# Designing a minibinder against an EfeO-type cupredoxin-like protein

The target is an EfeO-type cupredoxin-like domain-containing protein from Actinomycetes.

Target sequence: MTPHPRTLLPAVCAAALLAAACGGQPAAPGAITVQASDTVCTLSATSAPAGTVRFDITNTGSQVTEFYLYGEGDQIIGEVENIGPGLTRTLIADVPQAGRYTTACKPGMRGEGIRGEFTVTG

Starting binder: NLLYYFYNLFLYIDEYMQEYFQRRRREARRRGRGGAVDYAYYIYRRFSRMMAYFMMYLLERYA

Predicted starting complex, target first:
Amino acid sequence: MTPHPRTLLPAVCAAALLAAACGGQPAAPGAITVQASDTVCTLSATSAPAGTVRFDITNTGSQVTEFYLYGEGDQIIGEVENIGPGLTRTLIADVPQAGRYTTACKPGMRGEGIRGEFTVTG
Amino acid sequence: NLLYYFYNLFLYIDEYMQEYFQRRRREARRRGRGGAVDYAYYIYRRFSRMMAYFMMYLLERYA
């Protein structure tokens, strides 16, 4: 574990969490943010260009959750499991083929999940 | 609090392991292989999910 010196200044991180200084937590360029709760799965964008797609998943619910990106026939393109309440995890997926994909947030890590369509453009 | 320390350590290791297995799976799929990597990752995911539930239970009860 190699903590960045700025991560040792929690007061600065708290100011960033206040969102007033930067207009909210800035996403990395090209990253899609996912707000995963016990009942909803909200993406900042439902499309991305083909190539490398990044998702930053924040669990805003009370249950451990997971996030999946599915291709045709529910082939798993990428997934992140074990996202505890209040945590944010990153999924980096290689999606070279344009097409229709499916995102799913799975609160409690059970079931088919809260699904949405995700379009990859060429 | 020791429970939070072990939970954070578990999360750190698990994030690394998930990323490792996903990279190996992507590489294997590109070569038209993947059964062994898929199986190993499936087994790992079963254990890591159990551990996550267990540690959350302990934190809820004892932290």

Nothing here was measured: every structure and outcome is a computed prediction.

## Candidate 1

Problem: How does the starting binder, our first template, respond to Y12→W/Q18→E/Y53→F?

Solution: The candidate scores below the template, which stays. No reliable pose emerges. In the template, binder Q18 on helix 1 and Y53 on helix 2 hydrogen-bond to the backbone of target E81 and G108, respectively, while Y12 has no steady contact. Glutamate and phenylalanine lack the donor groups, which may explain the drop.

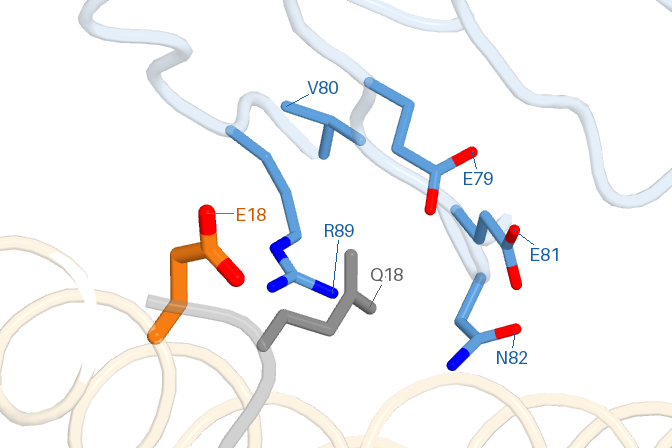
Q18→E near target E81 and N82, with the old side chain gray, the new one orange and target residues blue. Each close-up shows one of several predicted models, with close polar atoms joined by dashes; the text counts only contacts that most of the models share.

## Candidate 2

Problem: What does R26→N/M56→V do?

Solution: It is predicted to bind more weakly and is set aside. Binder R26 rests against target D94, and M56 grazes target V64. Both replacements are shorter and may not reach, though the candidate's pose is too uncertain to tell.

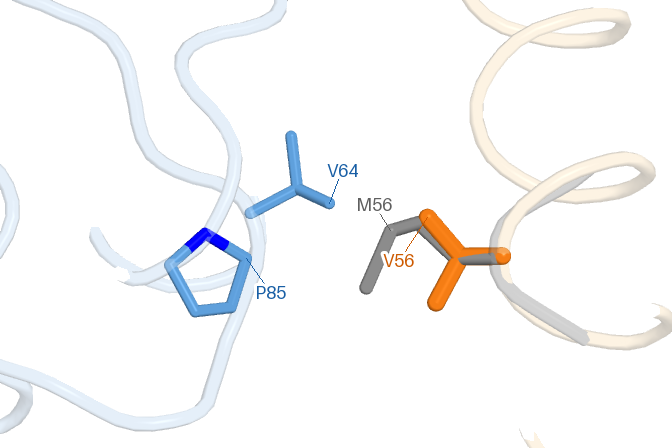
M56→V laid onto the template's pose, beside target V64 and P85.

## Candidate 3

Problem: What follows from Y16→K/Y41→K/M56→F?

Solution: This candidate scores far above the template and replaces it. On helix 2, binder Y41 only brushed target E79, whereas K41 forms salt bridges with E79 and E81, taking over E79 from binder R45. F56 packs against target V64 and P85, nonpolar partners that suit an aromatic ring. Position 16 has no steady contact either way.

Binder Q22 also gains hydrogen bonds to the backbone of target T90 and I92, and packs against L91. Charge pairing and fuller packing plausibly both help, but the changes arrive together, so none takes sole credit.

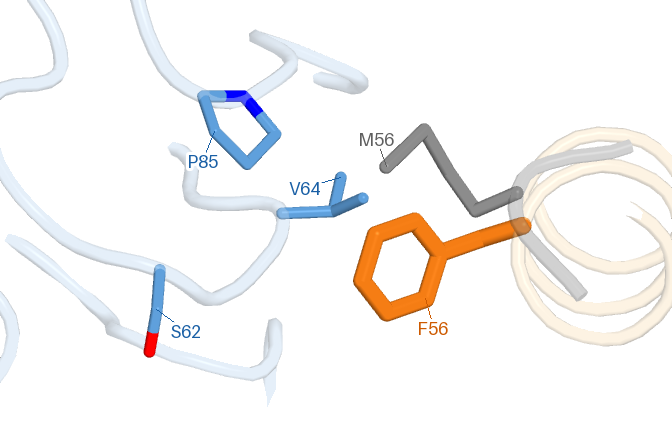
M56→F beside target S62, V64 and P85.

## Candidate 4

Problem: Does F6→Y/G34→S make a difference?

Solution: It is predicted to bind more tightly and becomes the template. Neither position, on helix 1 and helix 2 respectively, touches the target steadily before or after, so contacts do not explain the gain.

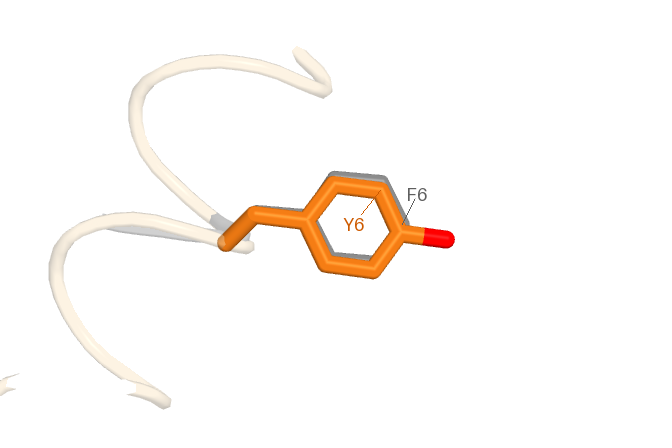
F6→Y, with no target residue close enough to draw.

## Candidate 5

Problem: How does E15→Q/S48→R fare?

Solution: It scores far below the template, and its placement is uncertain. Binder E15 only skims target T88 and R89 in the template, while little S48 hydrogen-bonds to target N82. Arginine may be too bulky there, and glutamine removes a negative charge near R89.

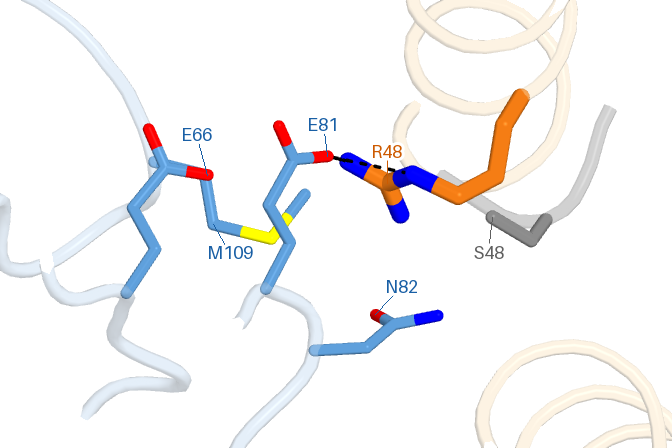
S48→R among target E66, E81, N82 and M109.

## Candidate 6

Problem: What happens with E15→N/R29→A?

Solution: Predicted binding is much weaker, with no dependable pose. Binder R29 on helix 1 hydrogen-bonds to the backbone of target I76 and I77, which alanine's methyl group cannot do. Position 15 again loses its charge, so either change could be responsible.

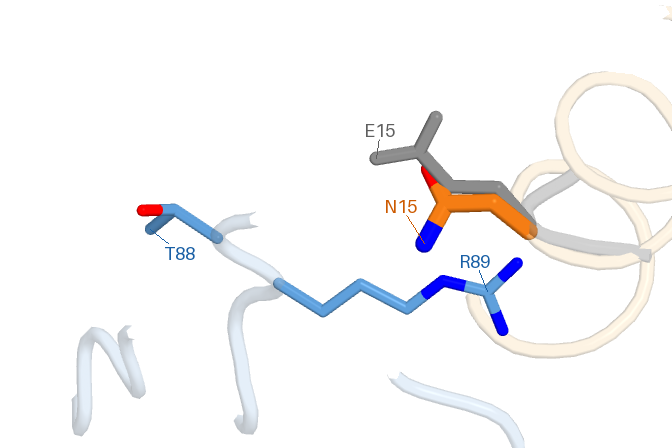
E15→N laid onto the template's pose, near target T88 and R89.

## Candidate 7

Problem: Where does R30→G/F56→Y land?

Solution: It lands far below the template, without a settled pose. Glycine gives up binder R30's salt bridge to target D94 and may loosen helix 1. Tyrosine adds a polar hydroxyl to the ring that packs against target V64 and P85, possibly another cost.

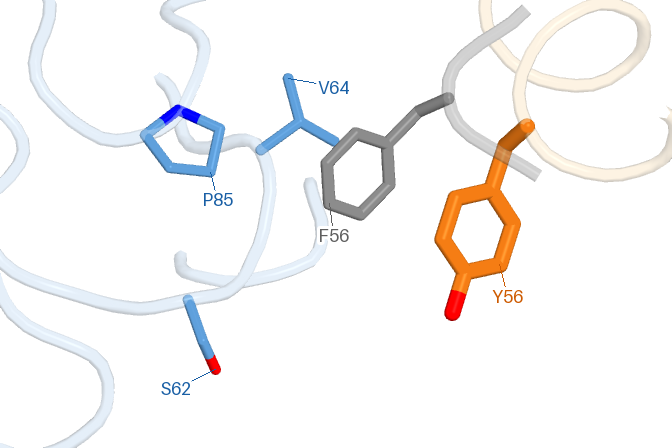
F56→Y beside target S62, V64 and P85.

## Candidate 8

Problem: What is the effect of R26→L/E60→R?

Solution: The candidate is predicted to bind much more weakly. In the template, binder R26 hydrogen-bonds to the backbone of target I92 and lies along I92, A93 and D94. Leucine, shorter and nonpolar, keeps only the packing against D94. Binder position 60 loses its faint touch on target S62, so R26 seems the larger loss.

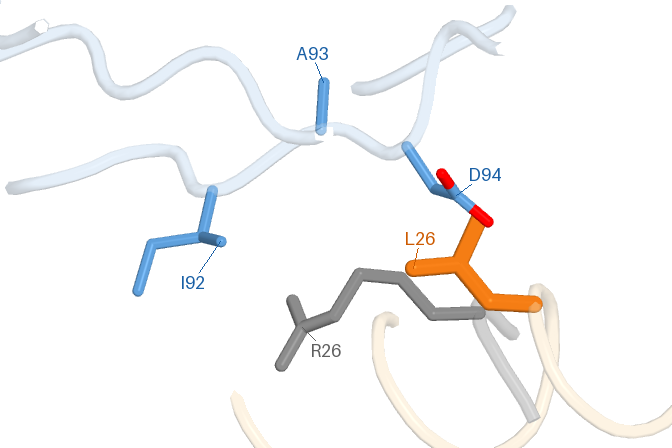
R26→L beside target I92, A93 and D94.

## Candidate 9

Problem: How about D14→R/E15→N/R30→W?

Solution: Together they score far below the template and yield no trustworthy pose. Binder D14 hydrogen-bonds to target N82 and forms a salt bridge with R89, which an arginine would probably repel. Asparagine removes the neighboring negative charge, and tryptophan cannot reproduce binder R30's salt bridge with target D94.

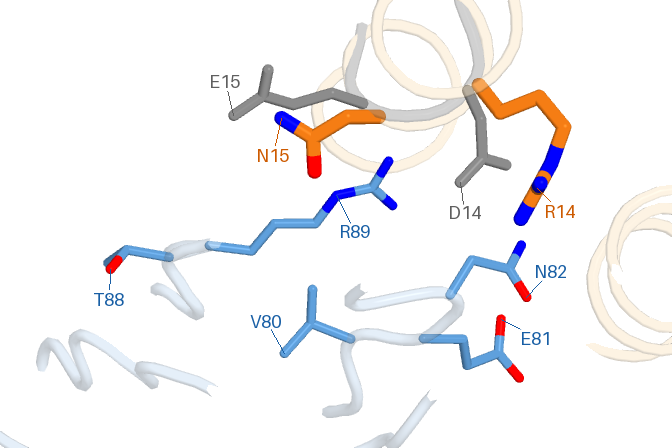
D14→R and E15→N laid onto the template's pose, near target N82, T88 and R89.

## Candidate 10

Problem: What comes of R25→K/R26→E?

Solution: Much weaker binding is predicted, and the pose is unresolved. Lysine keeps the charge that binder R25 uses to pair with target E79, though with less reach. Glutamate at 26 cannot donate a hydrogen bond to the backbone of target I92 and would put a negative charge beside D94, making it the likelier culprit.

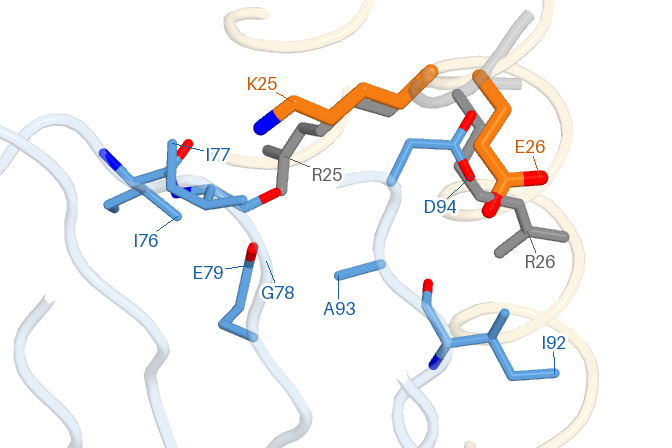
R26→E and R25→K laid onto the template's pose, near target E79, I92 and D94.

## Candidate 11

Problem: And if the pair is R25→K/R49→F?

Solution: The template scores far above this candidate, which cannot be placed with confidence. Binder R49 on helix 2 forms a salt bridge with target E66, hydrogen-bonds to the backbone of M109 and packs against that residue. Phenylalanine could supply only the packing. R25→K never appears alone, so its share is unknown.

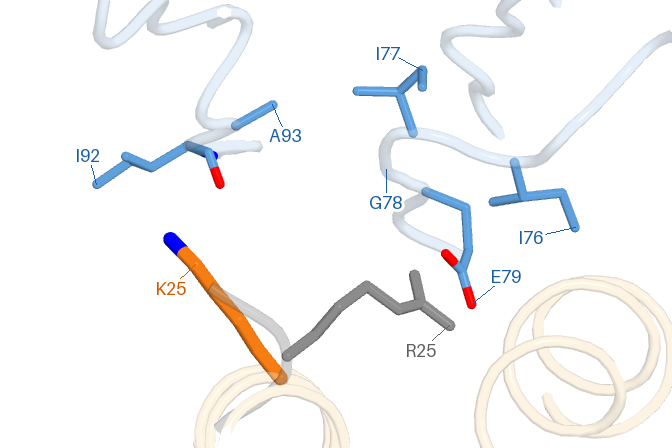
R25→K laid onto the template's pose, near target I77, G78 and E79.

## Candidate 12

Problem: What does E15→Q/K41→D bring?

Solution: It scores far below the template. Binder K41's salt bridges to target E79 and E81 vanish, and aspartate makes no steady contact, as one would expect among like charges. Q15 packs against target R89. Binder R45 picks up E79 but loses its hydrogen bond to target Y68, and binder R29 lets go of target I76.

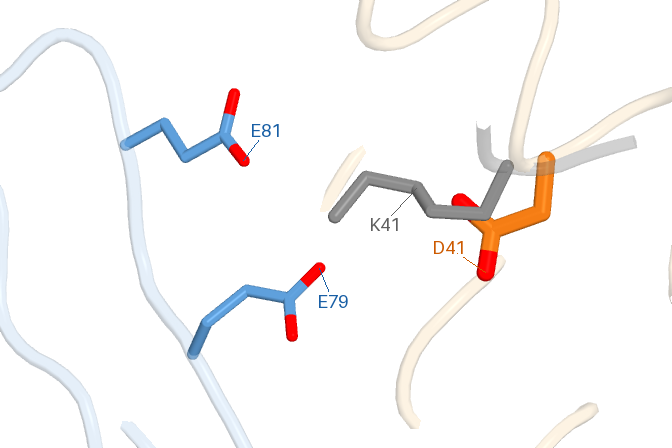
K41→D near target E79 and E81.

## Candidate 13

Problem: How does the template take E15→Y/K41→Y/S48→T?

Solution: The result is predicted to bind much more weakly. Binder Y15 packs against target V80 and R89 and hydrogen-bonds to the T90 backbone, while T48 keeps the bond to N82. However, Y41 trades its predecessor's salt bridges for a hydrogen bond and packing with target E79. Binder L11 and D14 also lose their bonds to target R89, and Q22 its bond to I92. The new contacts apparently cannot make up for these losses.

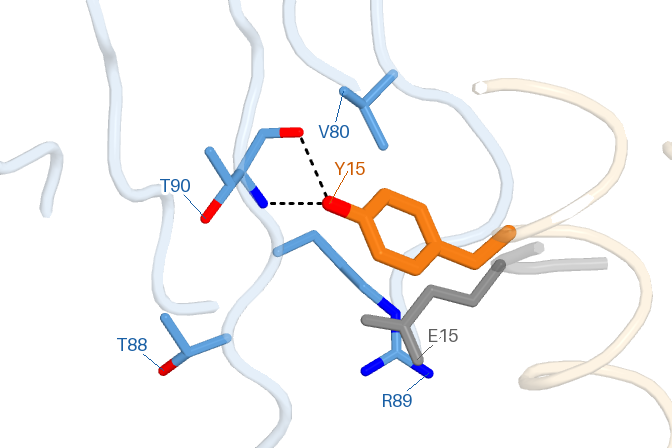
E15→Y among target V80, T88, R89 and T90.

## Candidate 14

Problem: What changes with K41→Y/A52→G?

Solution: This candidate scores far below the template. Binder Y41 again meets target E79 without a salt bridge. Binder A52 packed against target N82, but glycine hardly reaches it, and D14's packing there goes too. Every candidate that removes K41 drops sharply, suggesting its charge matters, although each carries other changes.

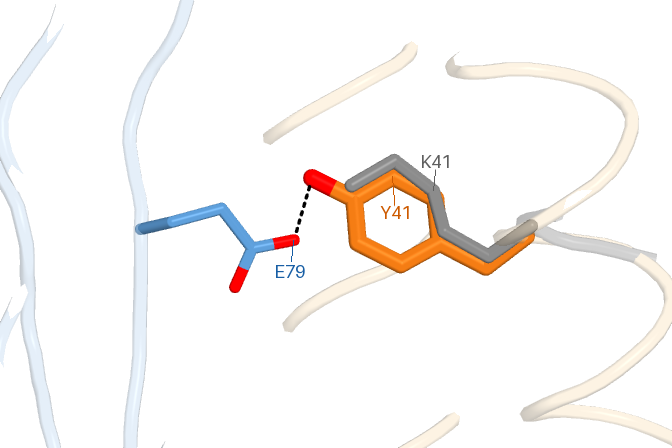
K41→Y beside target E79, with the old binder laid onto the new pose.

## Candidate 15

Problem: How does D14→S/R26→H compare?

Solution: It is predicted to bind far more weakly, and no clear pose forms. Serine lacks the charge behind binder D14's salt bridge to target R89. Histidine is probably too short to follow binder R26 along target I92, A93 and D94.

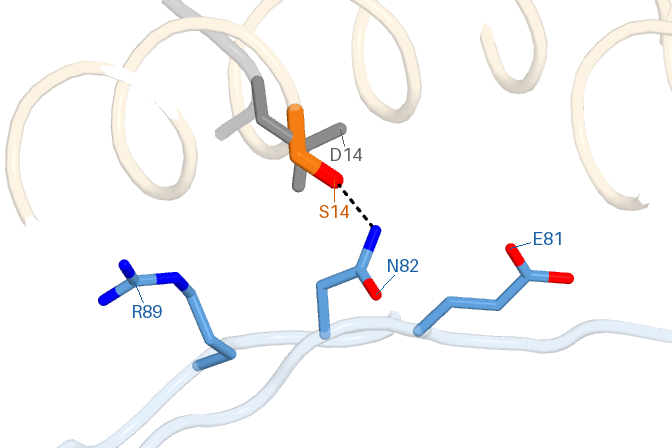
D14→S near target E81, N82 and R89.

## Candidate 16

Problem: What results from Q18→E/R26→F/Y53→F?

Solution: The candidate falls far below the template, with its pose in doubt. Binder Q18 hydrogen-bonds to the backbone of target E81, R26 to that of I92, and Y53 to that of G108 and M109. None of the new side chains can normally donate such bonds, a likely reason for the fall.

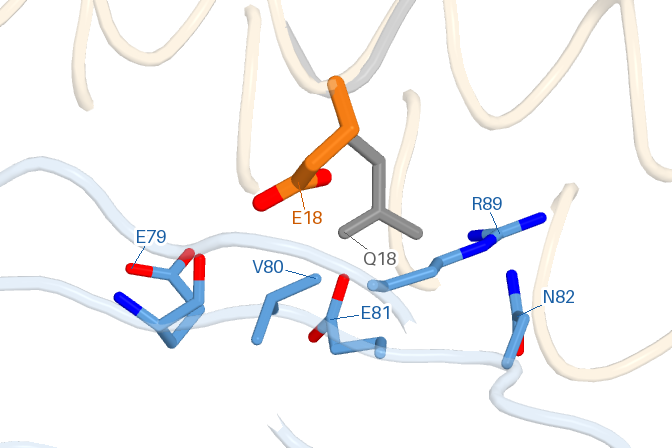
Q18→E laid onto the template's pose, near target V80, E81 and N82.

## Candidate 17

Problem: What does L11→F/Y53→R do to the template?

Solution: It scores above the template and is carried forward. On helix 1, binder F11 keeps leucine's backbone hydrogen bond to target R89 and adds packing against N82 and G84, while E15 now rests on R89.

Unlike phenylalanine, arginine at binder position 53 is a donor, and it preserves the bonds to the backbone of target G108 and M109. It no longer packs against G108, however, and sits near the like-charged target R110. The added packing at position 11 may drive the gain, but neither change is tested alone.

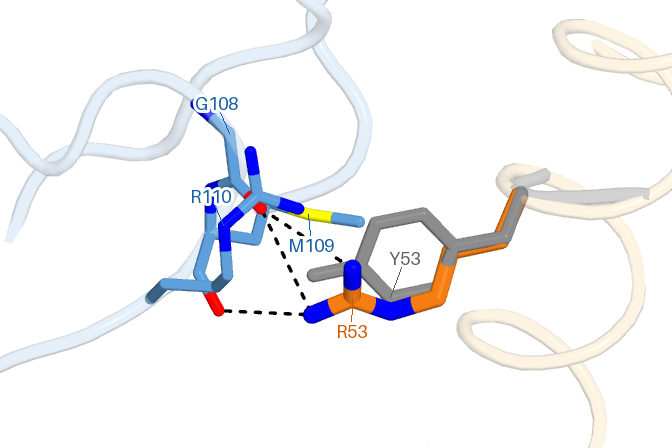
Y53→R beside target G108, M109 and R110.

## What this target wants

Candidate 17 is the best design overall and scores far above the start. It carries F6→Y/L11→F/Y16→K/G34→S/Y41→K/Y53→R/M56→F.

Final binder: NLLYYYYNLFFYIDEKMQEYFQRRRREARRRGRSGAVDYAKYIYRRFSRMMARFMFYLLERYA

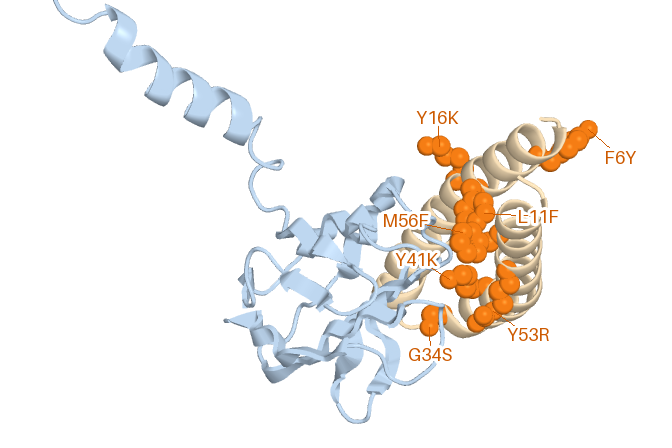
The final complex, with the target pale blue, the binder pale orange and side chains that differ from the start as orange spheres.

The predictions favor positive charge facing the target's acidic residues: binder R25, K41, R45 and R49 around target E66, E79 and E81, and binder R30 at target D94. Near target R89 the preference reverses, with binder D14 forming the salt bridge and E15 alongside.

They also favor long hydrogen-bond donors that reach the target's backbone: binder Q18, Q22, R26, R29, R49 and R53 or Y53. Aromatic rings fit at binder position 11, against target N82 and G84, and at 56, against V64 and P85. Small binder residues S48 and A52 sit snugly against target N82.

Since changes always came in groups, lessons about single positions remain inferences. The modelled outcomes argue against removing or reversing paired charges, replacing R26, stripping out donors to the target's backbone, putting a bulky residue at 48, or introducing glycine at helical contact positions.